# Side-chain replacements in a nanobody against an archaeal thioesterase superfamily protein

The target was a thioesterase superfamily protein from a Euryarchaeota archaeon.

Target sequence: MRLDHDLVSSVLKTDGFLRSFKLLGSTIKHDSVQIVIELTDNLLRVGSIMNGGAIATIIDFAGGLAVMNDESVLNEVTTNLSIQYISPVSKGPVTVDAKVLKRGKTISFVQIDIHDADHVLCATALGTWFIFR

Starting nanobody, numbered sequentially along the chain: QVQLQESGGGLVQAGGSLRLSCAASGTTSDDYWNGWYRQAPGKQREWVAGIDASGNTFYADFVKGRFTISRDNAKNTVFLQMNSLKPEDTAVYYCNRKEFPPYSSGPPWGKGTQVTVSS

Predicted complex (target, then binder):
């Protein structure tokens, strides 16, 4: 699939779970995807920081986008995510950067980083995706 | 080191217009996202508008239709054209820049420019 901003926006709007994320922009390269989201109230946990589950969700989404930006890929499913929650996310805009480390025949490897409004690294993840061709 | 400078603020009567500028120095990259935020006294900073590296534009519901964000890559500058201004638009306006890749060697925010809308 060739990924572009309209497709990213469309997936967010049509997905019953992801449509709560407010997209502020995206940058798409061959092996990298950056999305920018607003930290809206519906993403906060008690204590007014971004819910850890919301962080995991947007990490999984961005990794999947990076994997899907390949014309030979029909679909993908997540097989593993390992997330380090380094610092609380309390200020938007939030930046999600997914970088493909390797495009395997069956498995792709992606690194995903989360930065807050002040460019502080708040989470980092490594993940694997199973590839359907 | 990337530096951001907002300008173009001022005092204007309700219904008037202003054009804000966010000039970036210390970079030649066109691969960036830029957003405008505002902060009124006693309130939290809130998002107003954004523009991404591909030129797609995004607006907060409260300003949609009145404001237009644009970019001039030759001048390394992002603009916010504000029309039909209301007293509730009174705030300090800040710009924020996210580069791709996510390297930043400067402040994420500019110093701000005051917009005051009189009734």
């Amino acid at each position: 699939m060739r990924l572009d901003h309209d497709l990213v926006s469309s997936v967010l709007k049509t997905d019953g779970f992801l449509r709560s994320f407010k997209l502020l922009g995206s940058t798409i390269k061959h092996d990298s995807v950056q999305i920018v989201i607003e930290l809206t109230d519906n993403l906060l946990r008690v204590g007014s920081i971004m819910n850890g589950g919301a962080i995991a969700t947007i990490i999984d989404f961005a990794g999947g986008l990076a994997v899907m930006n390949d014309e030979s890929v029909l679909n993908e499913v997540t097989t593993n995510l390992s997330i380090q929650y380094i610092s609380p996310v309390s200020k938007g805009p939030v930046t999600v950067d997914a970088k493909v480390l390797k495009r395997g025949k069956t498995i792709s490897f992606v690194q995903i980083d989360i930065h807050d409004a002040d460019h502080v690294l708040c989470a980092t993840a490594l993940g694997t995706w199973f590839i359907f061709r | 080191q990337v530096q951001l400078q907002e300008s173009g603020g001022g005092l204007v009567q309700a219904g008037g217009s202003l054009r804000l500028s966010c000039a970036a120095s210390g970079t030649t990259s066109d691969d960036y996202w830029n957003g405008w935020y505002r902060q009124a006294p006693g309130k939290q900073r809130e998002w107003v508008a954004g523009i991404d590296a591909s030129g797609n534009t995004f607006y907060a519901d409260f300003v949609k239709g009145r404001f237009t964000i644009s970019r001039d890559n030759a001048k390394n500058t992002v603009f916010l054209q504000m029309n039909s201004l209301k007293p509730e638009d009174t705030a300090v306006y800040y710009c924020n820049r996210k580069e791709f890749p996510p390297y930043s060697s400067g402040p994420p925010w500019g110093k701000g420019t005051q917009v005051t809308v009189s009734s």

All structures and outcomes here were computed: each verdict came from a predicted interface, not from an experiment.

## 1. Candidate E99Y + Y103S

These two CDR3 replacements left predicted affinity essentially unchanged, and the starting design remained the parent. The binder's Glu99 had hydrogen-bonded through its backbone to the target's Gln34, which Tyr99 only grazed. Tyr103 had no stable partner, and Ser103 just reached the target's His119. Small gains elsewhere in CDR3 came with losses, including the binder's Asp52 contacts with the target's Gly25 and Ser26.

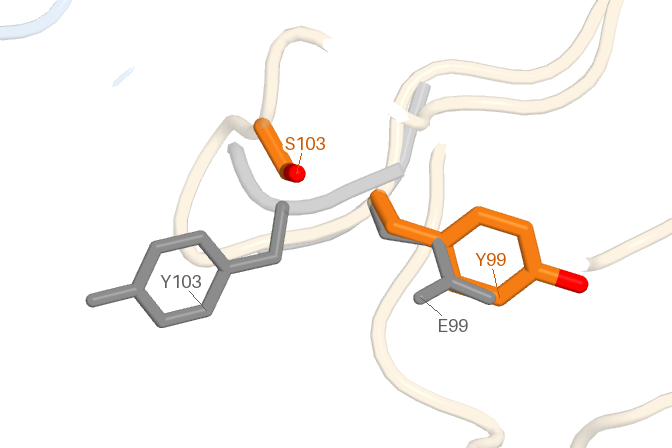
E99Y + Y103S, with old side chains gray and new ones orange; target residues, blue in close-ups, are too distant to appear here. Only one of the repeated predictions is pictured each time, with dashes for its possible hydrogen bonds; the discussion ignores those that don't recur across predictions.

## 2. Candidate N56R + S104P + G106F

This candidate scored below the parent and was dropped. In CDR2, Arg56 kept the asparagine's contact with the target's His5 and added a salt bridge to its Asp6. In CDR3, Phe106 gained packing and a backbone hydrogen bond with the target's His119, while position 104 stayed marginal. The binder's Asp52 again lost its contacts, but that had been tolerated in candidate 1, so the cause was unclear.

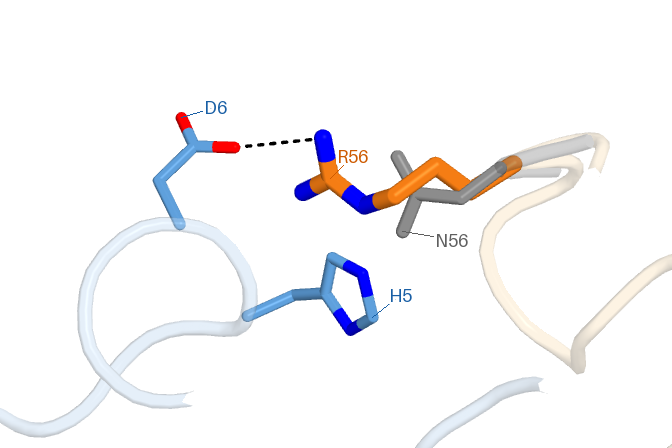
N56R beside the target's His5 and Asp6.

## 3. Candidate F58L + N96V + R97H

The predicted loss was large, and the parent was kept. In the parent, CDR2's Phe58 lay against the target's His5, Leu24 and Gly25. In CDR3, Asn96 hydrogen-bonded to the backbone of the target's Ala117, and the Arg97 backbone bonded to its His119. Valine cannot make a side-chain hydrogen bond, but with no reliable placement of the candidate, blame could not be assigned.

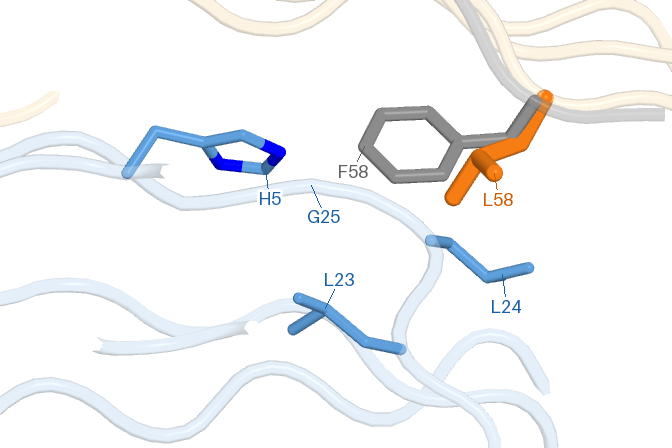
F58L with the target's His5, Leu23, Leu24 and Gly25.

## 4. Candidate F58L + F100Y

The modelled interface deteriorated sharply, so neither replacement was retained. Leu58 reached only the target's Leu24. CDR3's Phe100 had rested across the target's strand residues Thr27, Lys29, Ser32 and Gln34; Tyr100 gained a hydrogen bond to Ser32 but left Thr27 and Gln34. The hydroxyl may have drawn the ring out of position. The binder's Asp52 and Lys98 also lost hydrogen bonds.

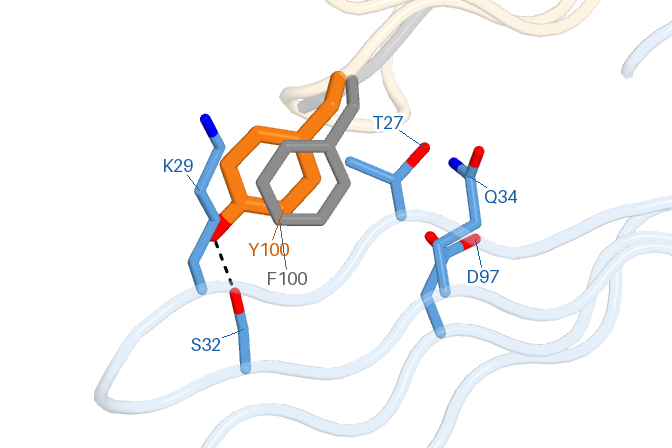
F100Y among the target's Thr27, Lys29, Ser32, Gln34 and Asp97.

## 5. Candidate G55S + K98H

Predicted affinity was higher, and this candidate became the parent. CDR2 position 55 made no lasting contact before or after. In CDR3, His98 gave up the lysine's hydrogen bonds to the target's Thr95 and Asp116 backbone, and nestled against Thr95, Ala117 and His119. A compact ring may suit this spot better than a long, flexible cation, although K98H was not tested alone. The binder's Asp52 and Phe100 also gained packing, against the target's Ser26 and Val33 respectively.

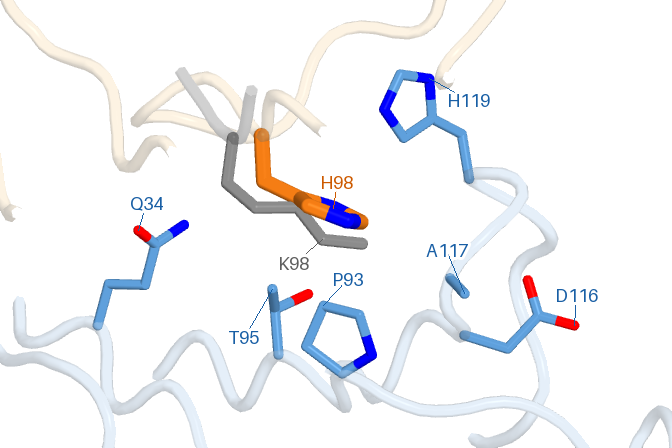
K98H near the target's Pro93, Thr95, Asp116, Ala117 and His119.

## 6. Candidate Y103S + S104D

The result was a predicted loss, leaving the parent in place. Ser103 brushed the target's His119, while Asp104 lost the faint contact that serine had made with it. Such small changes explained little. The new carboxylate may have been unwelcome near the target's Asp116 and Asp118, but no direct interaction showed this.

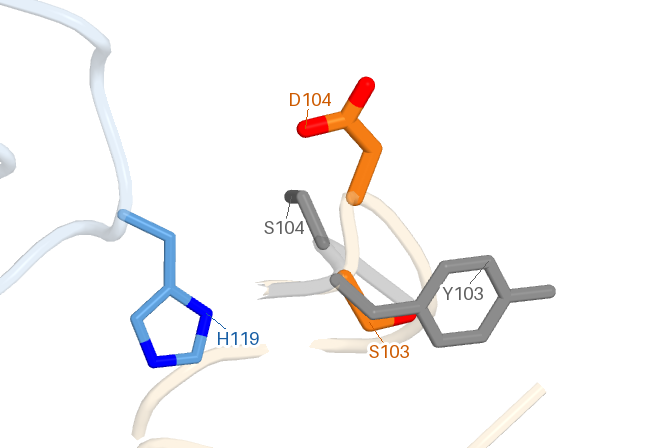
Y103S + S104D near the target's His119.

## 7. Candidate H98E + F100L

The pair scored below the parent and was discarded. Glu98 kept the target's Thr95 and hydrogen-bonded to His119, but lost the ring's packing against Ala117 and His119. Leu100 still met the target's Thr27, Lys29 and Ser32, but not Val33 or Gln34. Both replacements removed a flat ring, and the reduced coverage plausibly outweighed the new hydrogen bonding.

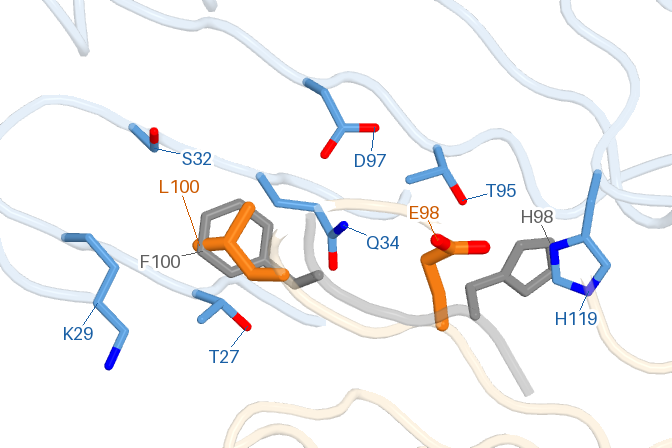
H98E + F100L with the target's Thr27, Lys29, Ser32, Gln34, Thr95 and His119.

## 8. Candidate D52T + F58N + H98N

Predicted affinity was much lower, and the parent stood. In CDR2, Thr52 kept the target's Gly25 but lost Ser26, including the hydrogen bond to its backbone. Asn58 exchanged broad nonpolar contact for a hydrogen bond to the backbone of the target's Leu23. Asn98 bonded to the target's Thr95 and His119 but left Ala117. Polar groups must shed water to form such bonds, so these probably repaid little of the lost packing.

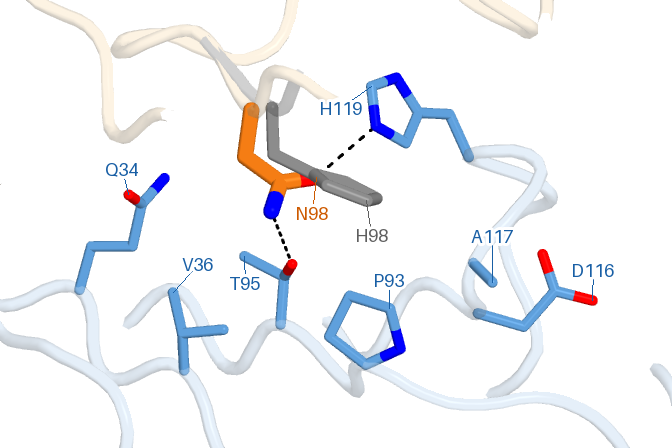
H98N with the target's Pro93, Thr95, Ala117 and His119.

## 9. Candidate H98W + P102E + P108Y

This CDR3 combination scored far below the parent and was set aside. No dependable complex was modelled, so only the old contacts offered clues. Tryptophan may have been too bulky for His98's site. Pro102 had touched the target's Asp97 and His115, so glutamate risked charge repulsion from the aspartate. Tyr108 replaced a proline lying against the target's Asp118 and His119.

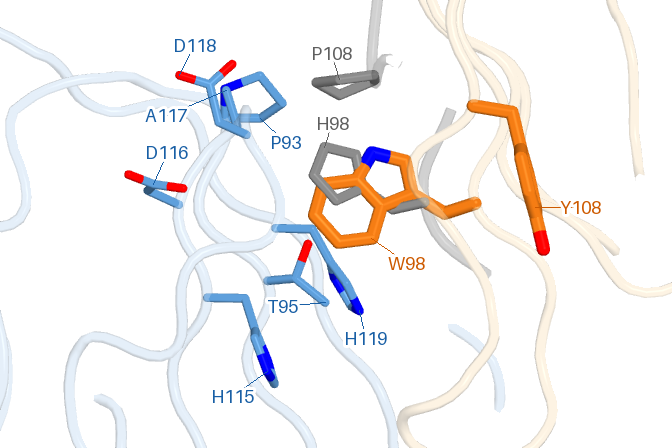
H98W + P108Y near the target's Thr95, Ala117, Asp118 and His119.

## 10. Candidate P102A + Y103S

The modelled interface improved, making this the new parent. Ala102 kept contact with the target's His115 and formed a backbone hydrogen bond to its Asp97. Proline lacks an amide hydrogen, so alanine probably supplied a missing donor. Ser103 only skimmed the target, and its earlier combinations had brought no gain, which pointed toward P102A without isolating it. The binder's His98 and Pro107 also gained hydrogen bonds to the target's His119, while Pro108 lost its packing.

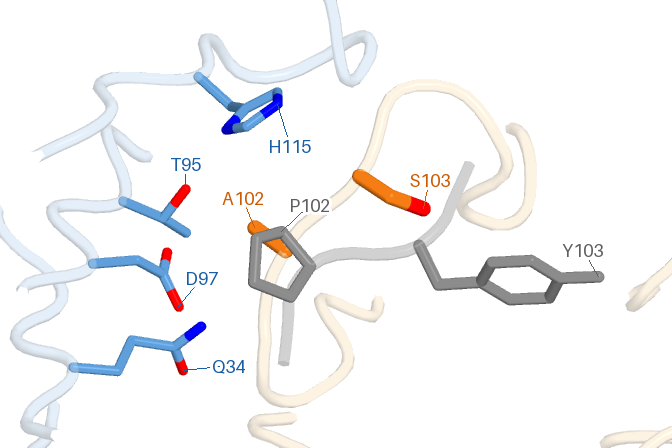
P102A + Y103S with the target's Gln34, Thr95, Asp97 and His115.

## 11. Candidate F100Y + A102V

A large predicted loss followed, and the parent was unchanged. As in candidate 4, Tyr100 hydrogen-bonded to the target's Ser32 and lost Thr27, strengthening the suspicion that the hydroxyl fitted poorly. Val102 touched the target's His115 and His119 but lost the backbone bond to Asp97, perhaps because its branched side chain shifted the loop.

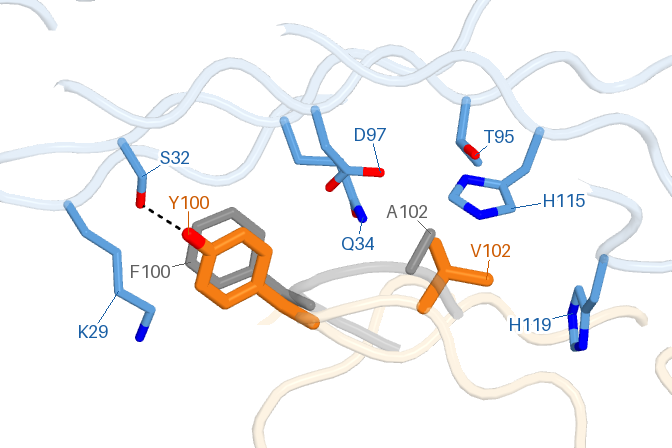
F100Y + A102V with the target's Lys29, Ser32, Asp97, His115 and His119.

## 12. Candidate S54G + F58V + E99Y

This candidate scored above the parent and replaced it. CDR2 position 54 had no steady partner either way, and Tyr99 preserved the backbone bond to the target's Gln34. Val58 retained only the target's Leu24, giving up His5, Leu23 and Gly25. The binder's Asn96 regained a bond to the target's Ala117 backbone as Trp109 lost one. These contacts did not explain the gain, especially as Leu58 had also touched only Leu24. They did suggest that an aromatic ring at 58 was dispensable in this combination.

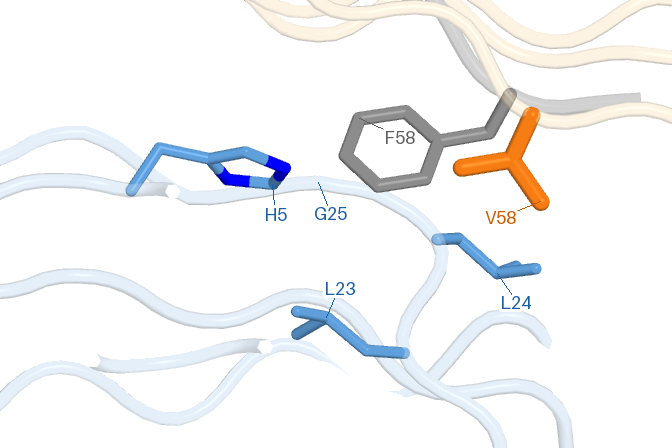
F58V with the target's His5, Leu23, Leu24 and Gly25.

## 13. Candidate A102N + G106Y

Predicted affinity was lower, so the parent was retained. Asn102 hydrogen-bonded to the target's Thr95, Asp97 and His115, and Tyr106 settled against its His119. However, the binder's His98 lost the target's Pro93, and Tyr99 lost its backbone bond to Gln34. The larger side chains may have made their contacts by displacing the rest of CDR3.

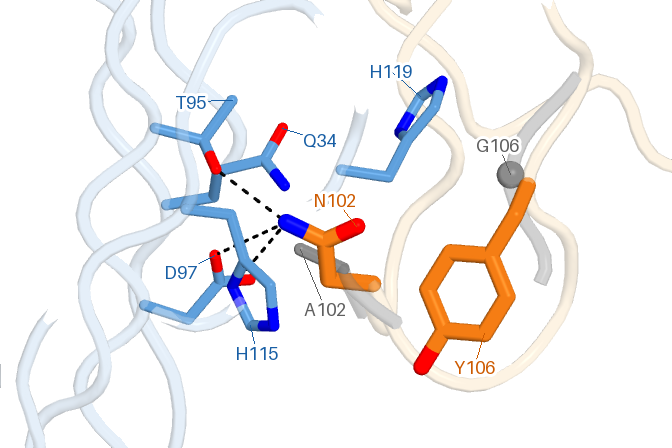
A102N + G106Y with the target's Gln34, Thr95, Asp97, His115 and His119.

## 14. Candidate D52L + N96G + S103W

The outcome was a steep predicted loss, and nothing was carried forward. The candidate could not be placed with confidence. Leu52 and Gly96 removed side chains that had hydrogen-bonded to the target's backbone at Ser26 and Ala117, while Trp103 added bulk at the interface edge. Any of these could have contributed.

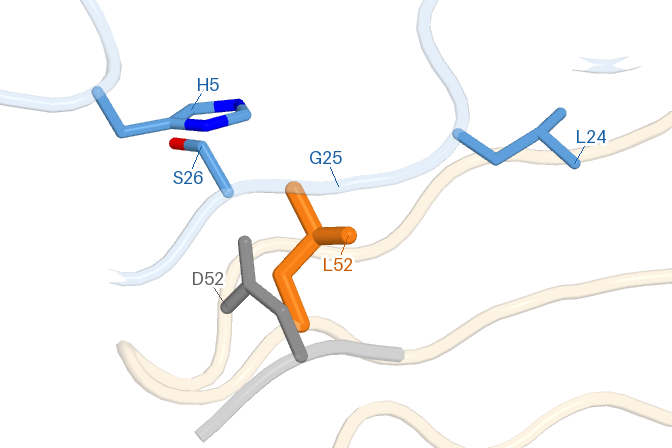
D52L, overlaid on the parent's pose, with the target's His5, Leu24, Gly25 and Ser26.

## 15. Candidate Y99R + P101K

This pair scored well below the parent, by a wide margin, and was rejected. Again no trustworthy binding arrangement emerged. Tyr99 had bonded to the target's Gln34 through its backbone, and Pro101 had only grazed Gln34 and Asp97. Losing proline's rigidity and adding two positive charges may have unsettled the loop around the binder's Phe100.

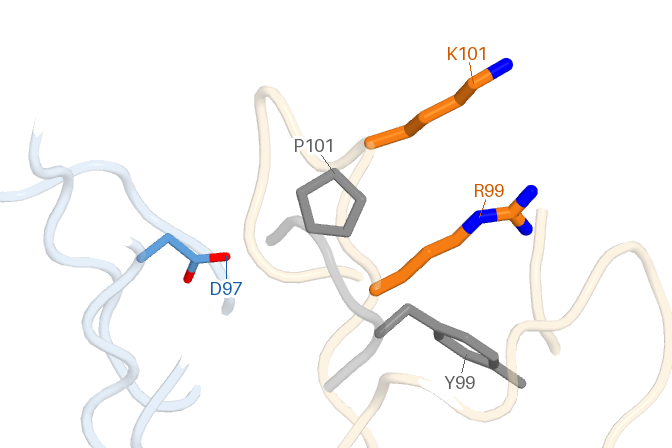
Y99R + P101K, overlaid on the parent's pose, near the target's Asp97.

## What the predictions favor

Candidate 12 was the best overall and scored far above the starting design. It carried S54G + G55S + F58V + K98H + E99Y + P102A + Y103S.

Final sequence: QVQLQESGGGLVQAGGSLRLSCAASGTTSDDYWNGWYRQAPGKQREWVAGIDAGSNTVYADFVKGRFTISRDNAKNTVFLQMNSLKPEDTAVYYCNRHYFPASSSGPPWGKGTQVTVSS

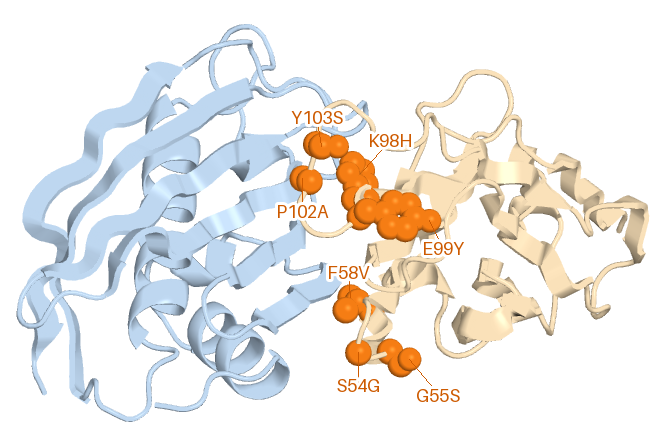
The final complex, with the target pale blue, the binder pale orange and side chains differing from the start as orange spheres.

Several binder residues were never varied, so their importance was inferred from contacts alone. Asp31 in CDR1 formed a salt bridge with the target's Lys29. Trp33, also in CDR1, and framework residues Tyr37 and Trp47 together covered the target's Leu24, Val36 and Pro93. Framework Trp109 hydrogen-bonded to its Asp118.

Among the varied positions, the predictions favored phenylalanine at 100 across the target's strands, histidine at 98 between its Thr95, Ala117 and His119, and alanine at 102 with its backbone free to bond to Asp97. They favored keeping Asp52 and Asn96 as polar partners for the target's backbone, and keeping Pro101. Valine or phenylalanine served at 58 against the target's Leu24, while position 99 contributed through its backbone with either glutamate or tyrosine.

Since every replacement came with others, the warnings are provisional. The predictions disfavored tyrosine or leucine at 100, leucine or asparagine at 58, glutamate, asparagine or tryptophan at 98, larger side chains than alanine at 102, and aromatic bulk at 106. Above all, they argued against adding hydrogen bonds at the expense of existing CDR3 packing.